# Side-chain swaps in a minibinder against a DUF538 domain-containing protein

The binder covered a patch of strands and loops on its target, a DUF538 domain-containing protein from the grasses (Poaceae). One stretch of this surface was rich in leucine and included a methionine, while its neighbor ran through glycine, threonine, glycine and leucine.

Target sequence: MASQAIESHRAGAEVFNGDATCRKKSAELLEELSLPKGLLPVEDIQEFGYNRATGFMWLVHGRKKLEHTFKKIKQTVSYASEVTAFVEKGKLRKITGVKTKELMLWLSVVDVYVPEASPEKVTFKTGTGLSDSFDAAAFALGE

Starting binder: SEHEEEVERKKTEFKRNFRALRSLFRQLPAAGGDSAARARIKAEMGELKPLRQRLDAEIDAAQ

This is the structural model for those sequences.
């Protein structure tokens, strides 16, 4: 059952089902927002939604927890069964369901964006106030 | 607000703790076979790790 946040944004949203369609549509949205297409490497996606009026997006996948390692930056990120964010040009904000592993502690990622002054970079911010930047190439499809 | 200021102070403390731990993680391989240095580094890590986890939980609960 999708969360109350997802259900509150479902009316008027574009909603897609099935792993192949959801992967395609989520990558298209990231590209439209000028974000790297491999930023959300979620597998077994059951549902992807995007509400253009509110800027809210979501991914629902069939696993309790999915981990992905971005090899070029040696960072492991985990994705909960439901991942949500508000989107804008170059930025995902108020992210839920994403954590990064830092010194053996999982920290919630709350913002991801391409800095205006450094379009070749991607910056992550945690709920605890940590911030770090990496080459955007690390987040291309297939990385 | 007073609540927002307290959350920011906890984030500042978390960041200081995190940086200290990161430095210790980097020092450990550099110490090599110096057993006294390694023991001291591990003892400092042992004090900082529980505080980091506590601060993370407190920040999460406050937001």
């Amino acid at each position: 059952m999708a969360s109350q946040a997802i259900e509150s944004h479902r009316a008027g949203a574009e909603v897609f089902n099935g792993d192949a369609t959801c992967r395609k549509k989520s990558a298209e949205l990231l590209e439209e927002l000028s974000l790297p297409k491999g930023l959300l490497p979620v597998e077994d996606i059951q549902e992807f939604g995007y509400n253009r009026a509110t800027g809210f997006m979501w991914l629902v996948h069939g696993r309790k927890k999915l981990e992905h390692t971005f090899k070029k930056i040696k960072q492991t990120v985990s994705y909960a069964s439901e991942v949500t964010a508000f989107v804008e040009k170059g930025k995902l904000r108020k992210i839920t369901g994403v954590k990064t592993k830092e010194l053996m502690l999982w920290l919630s990622v709350v913002d991801v964006y391409v800095p205006e002054a450094s379009p070749e970079k991607v910056t992550f911010k945690t709920g605890t106030g940590l911030s770090d930047s990496f080459d955007a190439a690390a987040f291309a499809l297939g990385e | 607000s007073e609540h927002e200021e307290e959350v920011e102070r906890k984030k500042t403390e978390f960041k200081r703790n995190f940086r200290a731990l990161r430095s210790l993680f980097r020092q450990l391989p550099a110490a090599g076979g110096d057993s006294a240095a390694r023991a001291r580094i591990k003892a400092e890590m042992g004090e900082l790790k529980p505080l980091r986890q506590r601060l993370d939980a407190e920040i999460d609960a406050a937001q």

All structures and outcomes here came from predictions of the interface, and no affinity was measured.

Binder helix 1 laid Lys11, Phe14, Lys15, Phe18 and Phe25 across target segments Glu102–Leu107 and Gly127–Leu130. Helix 2 added Arg52, Asp56 and Ile59, followed by the terminal Gln63, so any higher residue number belongs to the target. Each design was made from the best one so far, the template, and compared with it.

## Phe14→Gln and Gln63→Tyr

For the variant with Phe14→Gln and Gln63→Tyr, expected binding was far weaker than the template's. Phe14 had rested against target Leu105, Leu107, Thr128 and Leu130, and Gln63 had hydrogen-bonded to the Gly127 backbone. The variant could not be placed reliably. An amide may have been a poor substitute for a ring among leucines, but either swap could have been responsible.

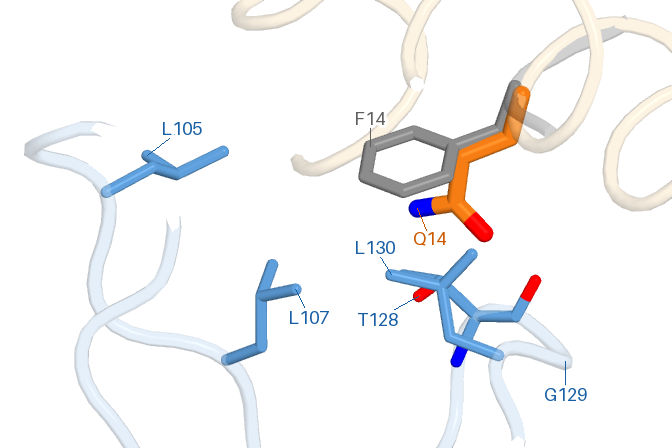
Phe14→Gln laid onto the template's pose, with the old side chain gray, the new one orange, and target Leu105, Leu107, Thr128 and Leu130 blue. In every panel, a dashed line is a polar contact in that particular model; the text follows the consensus of the predictions, so the two can differ.

## Lys11→Gly and Ile59→Leu

Next came Lys11→Gly with Ile59→Leu, and the result was predicted to be a much looser binder than the template. Both original residues had touched target Thr128, one from each helix, and no dependable binding mode emerged without them. Glycine removes the side chain and can weaken a helix, while leucine branches differently from isoleucine, so either might have disturbed that fit.

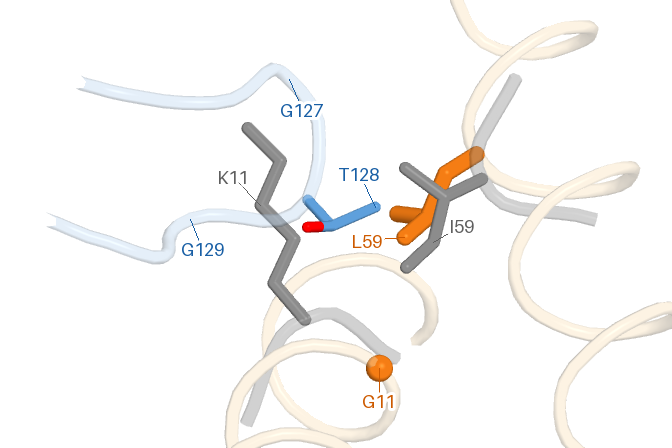
Lys11→Gly and Ile59→Leu overlaid on the template's pose, beside target Gly127, Thr128 and Gly129.

## Phe14→Val and Gln63→Asn

The modelled complex bearing Phe14→Val and Gln63→Asn was far looser than the template's, and its geometry was uncertain. Both swaps shortened a side chain while keeping its broad character. Valine perhaps could not span the target leucines as the ring had, or asparagine fell short of the Gly127 backbone.

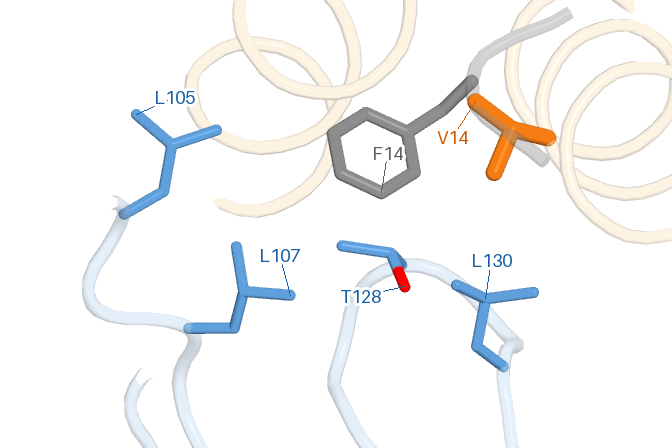
Phe14→Val near target Leu105, Leu107, Thr128 and Leu130.

## Lys15→Leu and Phe18→Trp

Lys15→Leu and Phe18→Trp left the binder's predicted hold looser than the template's. On helix 1, Leu15 kept the lysine's contact with target Leu130 but lost Gly129. Trp18 still met Leu103 and Leu130 but no longer Glu102. The added hydrophobic bulk thus brought these positions no new partners, though the cost could not be assigned to one swap.

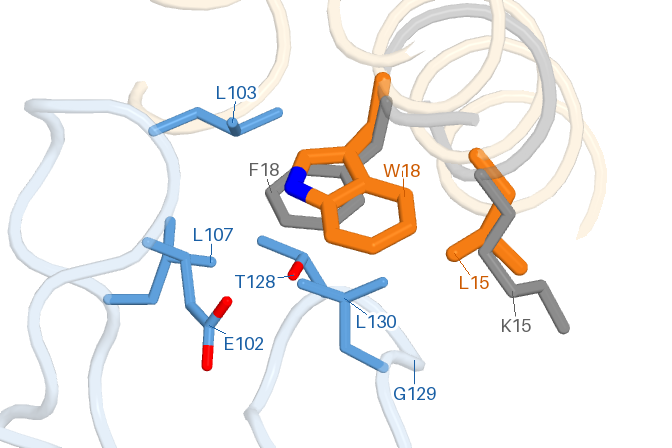
Lys15→Leu and Phe18→Trp with target Glu102, Leu103, Gly129 and Leu130.

## Phe14→Arg and Gln63→Glu

For Phe14→Arg with Gln63→Glu, the prediction was sharply reduced binding. There was no trustworthy structure to inspect. Arginine would have brought a charge among the target leucines, where shedding its water is probably costly. Glutamate, unlike glutamine, has no side-chain hydrogen-bond donor to offer the Gly127 backbone.

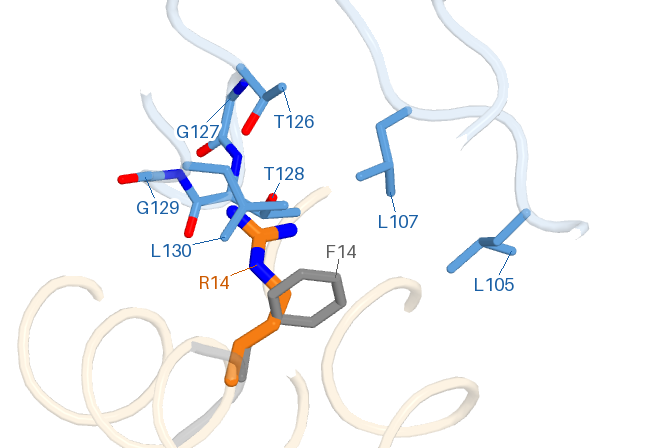
Phe14→Arg superimposed on the template's pose, among target Leu105, Leu107, Thr128 and Leu130.

## Gln53→Asn and Asp56→Glu

With Gln53→Asn and Asp56→Glu, binding was expected to be stronger than the template's. On helix 2, position 53 only grazed target Leu105 before and after. Glu56 kept the aspartate's contact with Thr128 and also reached Leu105, plausibly through its extra methylene. Elsewhere, binder Phe25 lost its packing against Met104, as did Arg52 against Leu103. Both swaps were carried forward in the new template.

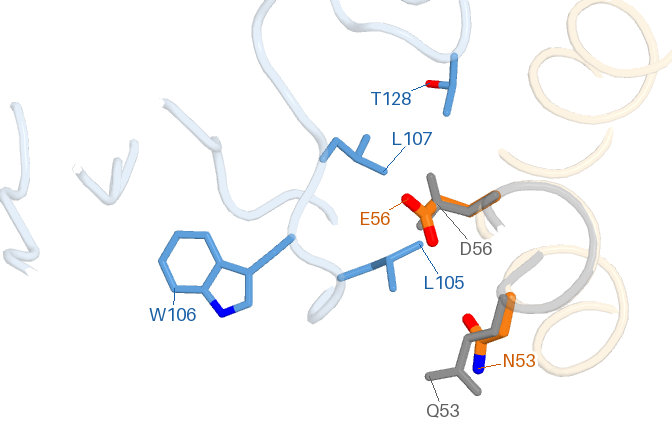
Gln53→Asn and Asp56→Glu beside target Leu105, Trp106, Leu107 and Thr128.

## Lys15→Arg and Glu56→Asp

Lys15→Arg was evaluated with Glu56→Asp, and the computed result was a looser binder than the template. Arg15 lay against target Gly129 and Leu130 as lysine had, and Asp56 retained Leu105 and Thr128, so the contacts did not explain the decline. It was consistent with a preference for glutamate at 56, without isolating one.

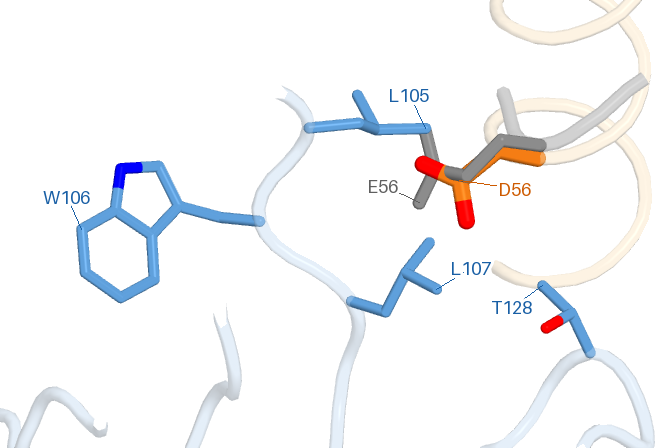
Glu56→Asp near target Leu105, Trp106, Leu107 and Thr128.

## Asn53→Met and Ile59→Gln

The complex carrying Asn53→Met and Ile59→Gln was predicted to be much looser than the template's. Asn53 had only brushed target Leu105, whereas Ile59 had sat against Thr128. The variant found no convincing placement. As this was another setback involving Ile59, its branched, nonpolar side chain may have mattered, although methionine could also have interfered.

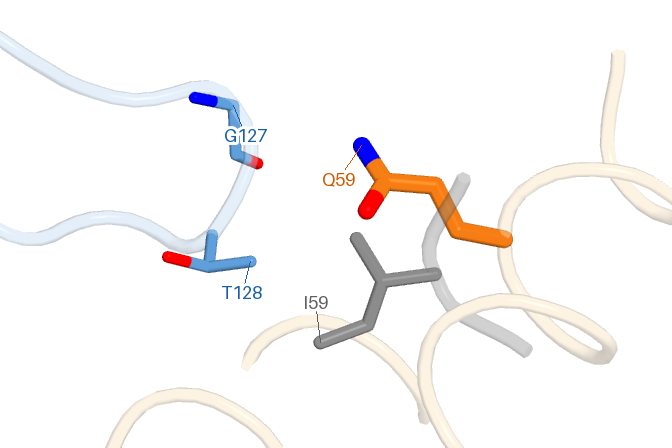
Ile59→Gln laid onto the template's pose, next to target Gly127 and Thr128.

## Phe18→Asn and Arg52→Thr

Phe18→Asn and Arg52→Thr loosened the modelled hold relative to the template. Phe18 had covered target Glu102, Leu103 and Leu130, but the small, polar Asn18 scarcely reached Leu105 and Leu130. Thr52 kept Leu105 and lost the arginine's hydrogen bond to the Leu103 backbone.

Other contacts shifted too. Binder Arg22 formed a salt bridge with Glu102, and Met45 and Lys49 met Met104, while Lys15 left Leu130 and Glu56 left Leu105. The gains apparently did not repay the losses.

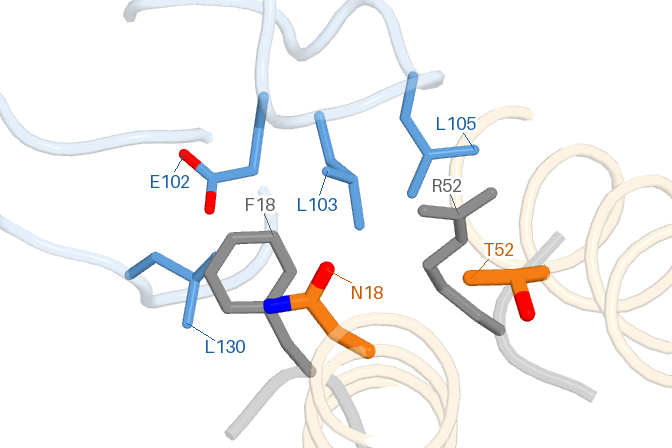
Phe18→Asn and Arg52→Thr with target Glu102, Leu103, Leu105 and Leu130.

## Lys11→Asp and Phe18→Tyr

The prediction for Lys11→Asp with Phe18→Tyr was greatly reduced binding. The model was too uncertain to show what replaced the lysine's contact with target Thr128 or the ring's with Glu102, Leu103 and Leu130. Aspartate is short, oppositely charged and poor at forming helices, which made it the more drastic swap, though tyrosine's hydroxyl could not be excluded.

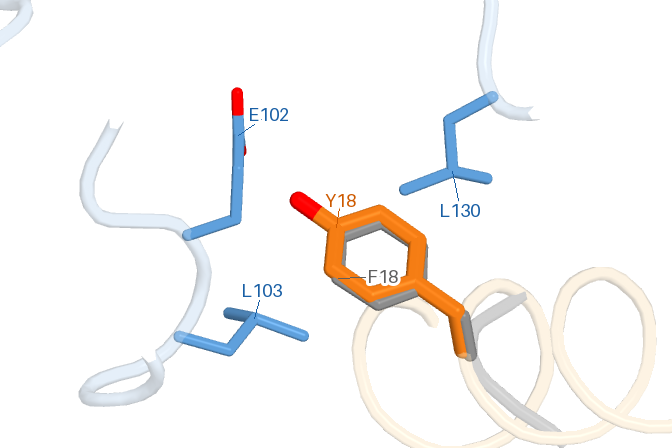
Phe18→Tyr overlaid on the template's pose, against target Glu102, Leu103 and Leu130.

## Lys11→Glu and Phe14→Tyr

For Lys11→Glu with Phe14→Tyr, expected binding was far weaker than the template's, and the binder's position was unresolved. An acid again replaced the lysine beside target Thr128, while a hydroxyl was added to the ring that had touched Leu107, Thr128 and Leu130. Either the charge or the larger, more polar ring might have been hard to accommodate.

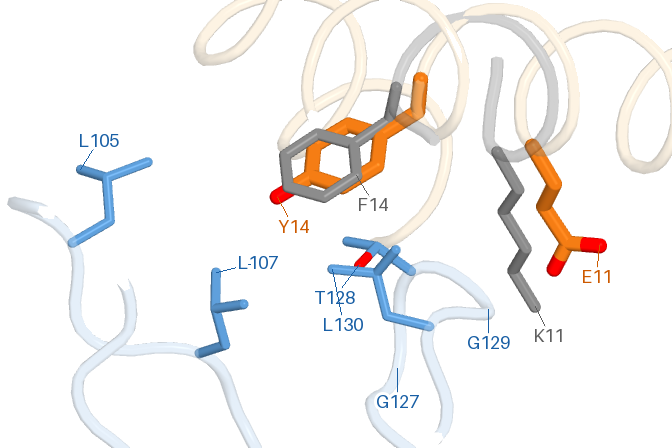
Lys11→Glu and Phe14→Tyr near target Leu107, Gly127, Thr128 and Leu130.

## Lys49→Phe and Arg52→Leu

The next design combined Lys49→Phe and Arg52→Leu, and it was predicted to be a tighter binder than the template. On helix 2, Lys49 had made no steady contact, whereas Phe49 lay against target Met104 and Leu105. Leu52 kept Leu105 but gave up the hydrogen bond to the Leu103 backbone.

On helix 1, Phe18 gained Leu105 and Leu21 gained Leu103 and Leu105, although Glu56 on helix 2 lost Leu105. Enclosing this greasy loop and strand in nonpolar side chains was probably worth more than the hydrogen bond. Both swaps were kept, making this the template.

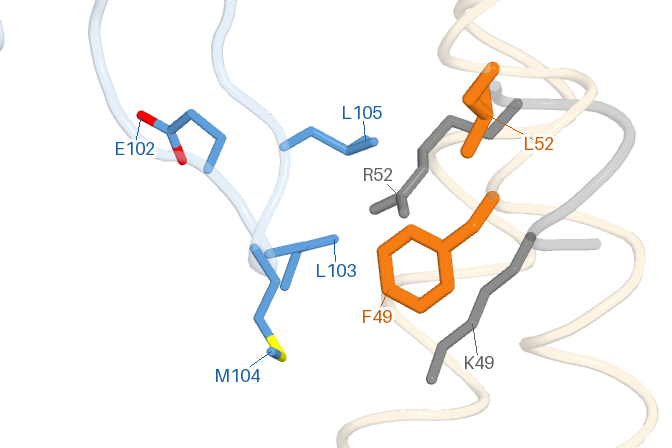
Lys49→Phe and Arg52→Leu beside target Glu102, Leu103, Met104 and Leu105.

## Phe14→Tyr and Leu21→Gln

The computed complex with Phe14→Tyr and Leu21→Gln was far looser than the template's. Tyr14 retained target Leu107 and Thr128 but lost Leu130, and Gln21 retained Leu103 but lost Leu105. Each swap put a polar group near target leucines, which likely spoiled the hydrophobic fit along helix 1.

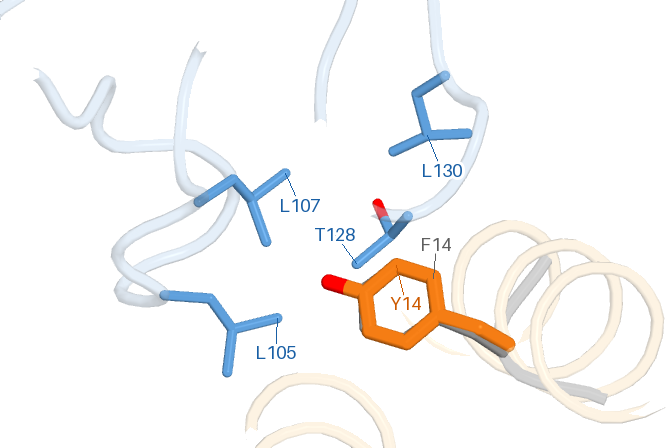
Phe14→Tyr among target Leu105, Leu107, Thr128 and Leu130.

## Lys15→Arg and Arg22→Lys

Lys15→Arg and Arg22→Lys left the predicted hold about as it was. Arg15 stayed against target Leu130 and added a hydrogen bond to the Thr128 backbone, while Lys22 touched Leu103 as arginine had. Both remained long and positive, and the new bond may simply have replaced one to water. Neither swap was kept.

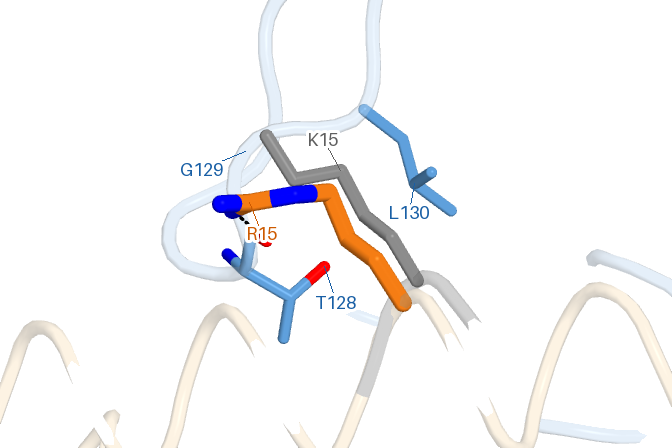
Lys15→Arg beside target Thr128, Gly129 and Leu130.

## Lys11→Gln and Phe14→His

For Lys11→Gln with Phe14→His, the prediction was essentially unchanged binding. His14 kept target Thr128 but lost Leu107 and Leu130. Gln11 also kept Thr128 and added a hydrogen bond to the Gly127 backbone, and binder Glu56 gained a salt bridge with target Lys99. These polar contacts may have offset the lost packing. The template stayed in place.

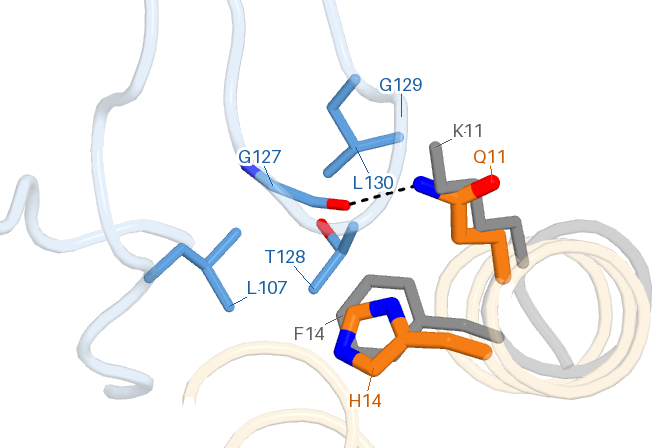
Lys11→Gln and Phe14→His with target Leu107, Gly127, Thr128 and Leu130.

## Lys11→Arg and Phe25→Leu

With Lys11→Arg and Phe25→Leu, binding was expected to be on par with the template's. Arg11 held target Thr128 and hydrogen-bonded to the Gly127 backbone, while the smaller Leu25 kept Leu103 but lost Met104. Binder Ile59 gained Gly127, Gln63 lost its bond there, and Leu21 lost Leu105. Gains and losses seemed to cancel, and the swaps were not carried forward.

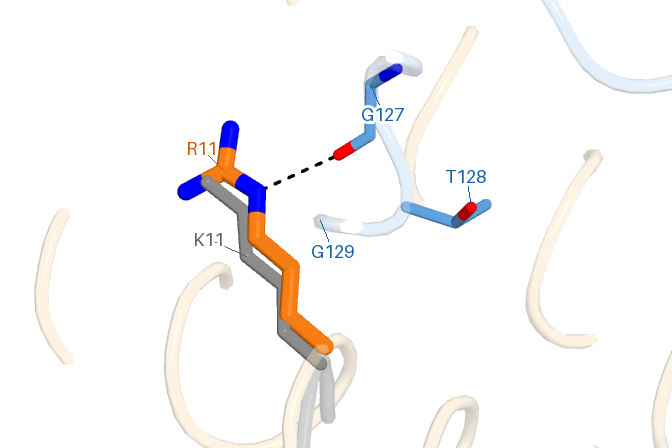
Lys11→Arg next to target Gly127, Thr128 and Gly129.

## Phe18→Tyr and Arg22→Asn

Phe18→Tyr was evaluated with Arg22→Asn, and the modelled binder was about as tight as the template, which was retained. Tyr18 preserved the ring's contacts with target Glu102, Leu103, Leu105 and Leu130, and Asn22 still touched Leu103. This tolerance pointed toward Asp11 as the trouble in the earlier Tyr18 design, although the template had since changed.

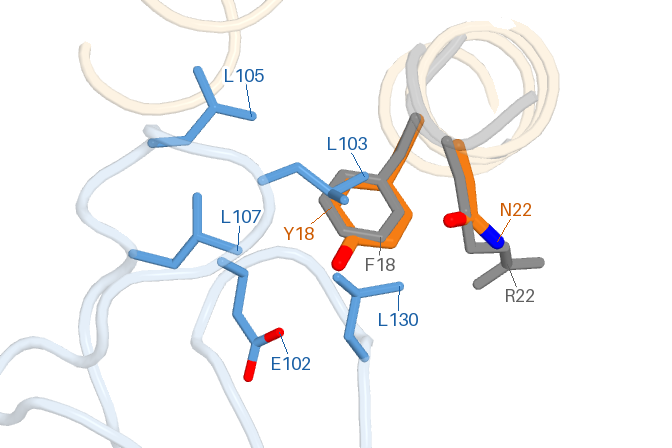
Phe18→Tyr and Arg22→Asn near target Glu102, Leu103, Leu105 and Leu130.

## What this target wanted from a binder

The best design carried Lys49→Phe, Arg52→Leu, Gln53→Asn and Asp56→Glu. It was predicted to bind far better than the starting binder, with a confidently modelled interface.

Final binder: SEHEEEVERKKTEFKRNFRALRSLFRQLPAAGGDSAARARIKAEMGELFPLLNRLEAEIDAAQ

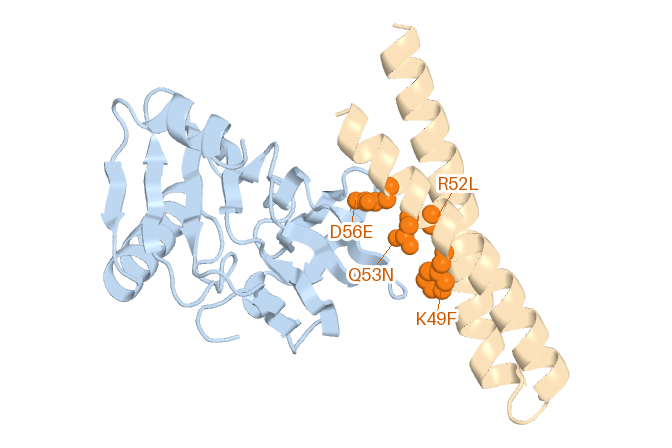
The whole final complex, with the target pale blue, the binder pale orange and the side chains that differ from the start as orange spheres.

The predictions favored a hydrophobic face built from both helices. Binder Phe14 and Phe18 bridged the two target segments, while Leu21, Phe25, Phe49 and Leu52 surrounded target Leu103, Met104 and Leu105. Alongside, Lys11, Glu56 and Ile59 met Thr128, Glu56 and Asp60 hydrogen-bonded to Ser108, and Gln63 bonded to the Gly127 backbone.

Because the swaps came in pairs, preferences at single positions remained inferences. The models favored glutamate over aspartate at 56, and accepted lysine, arginine or glutamine at 11, tyrosine at 18, lysine or asparagine at 22, and leucine at 25. At 14, only histidine, paired with Gln11, matched phenylalanine. They argued against glycine or an acid at 11, tryptophan or asparagine at 18, glutamine at 21, and replacing Ile59. Extra hydrogen bonds to the target backbone came with no clear predicted gain, whereas broader nonpolar cover around Leu105 accompanied both improvements.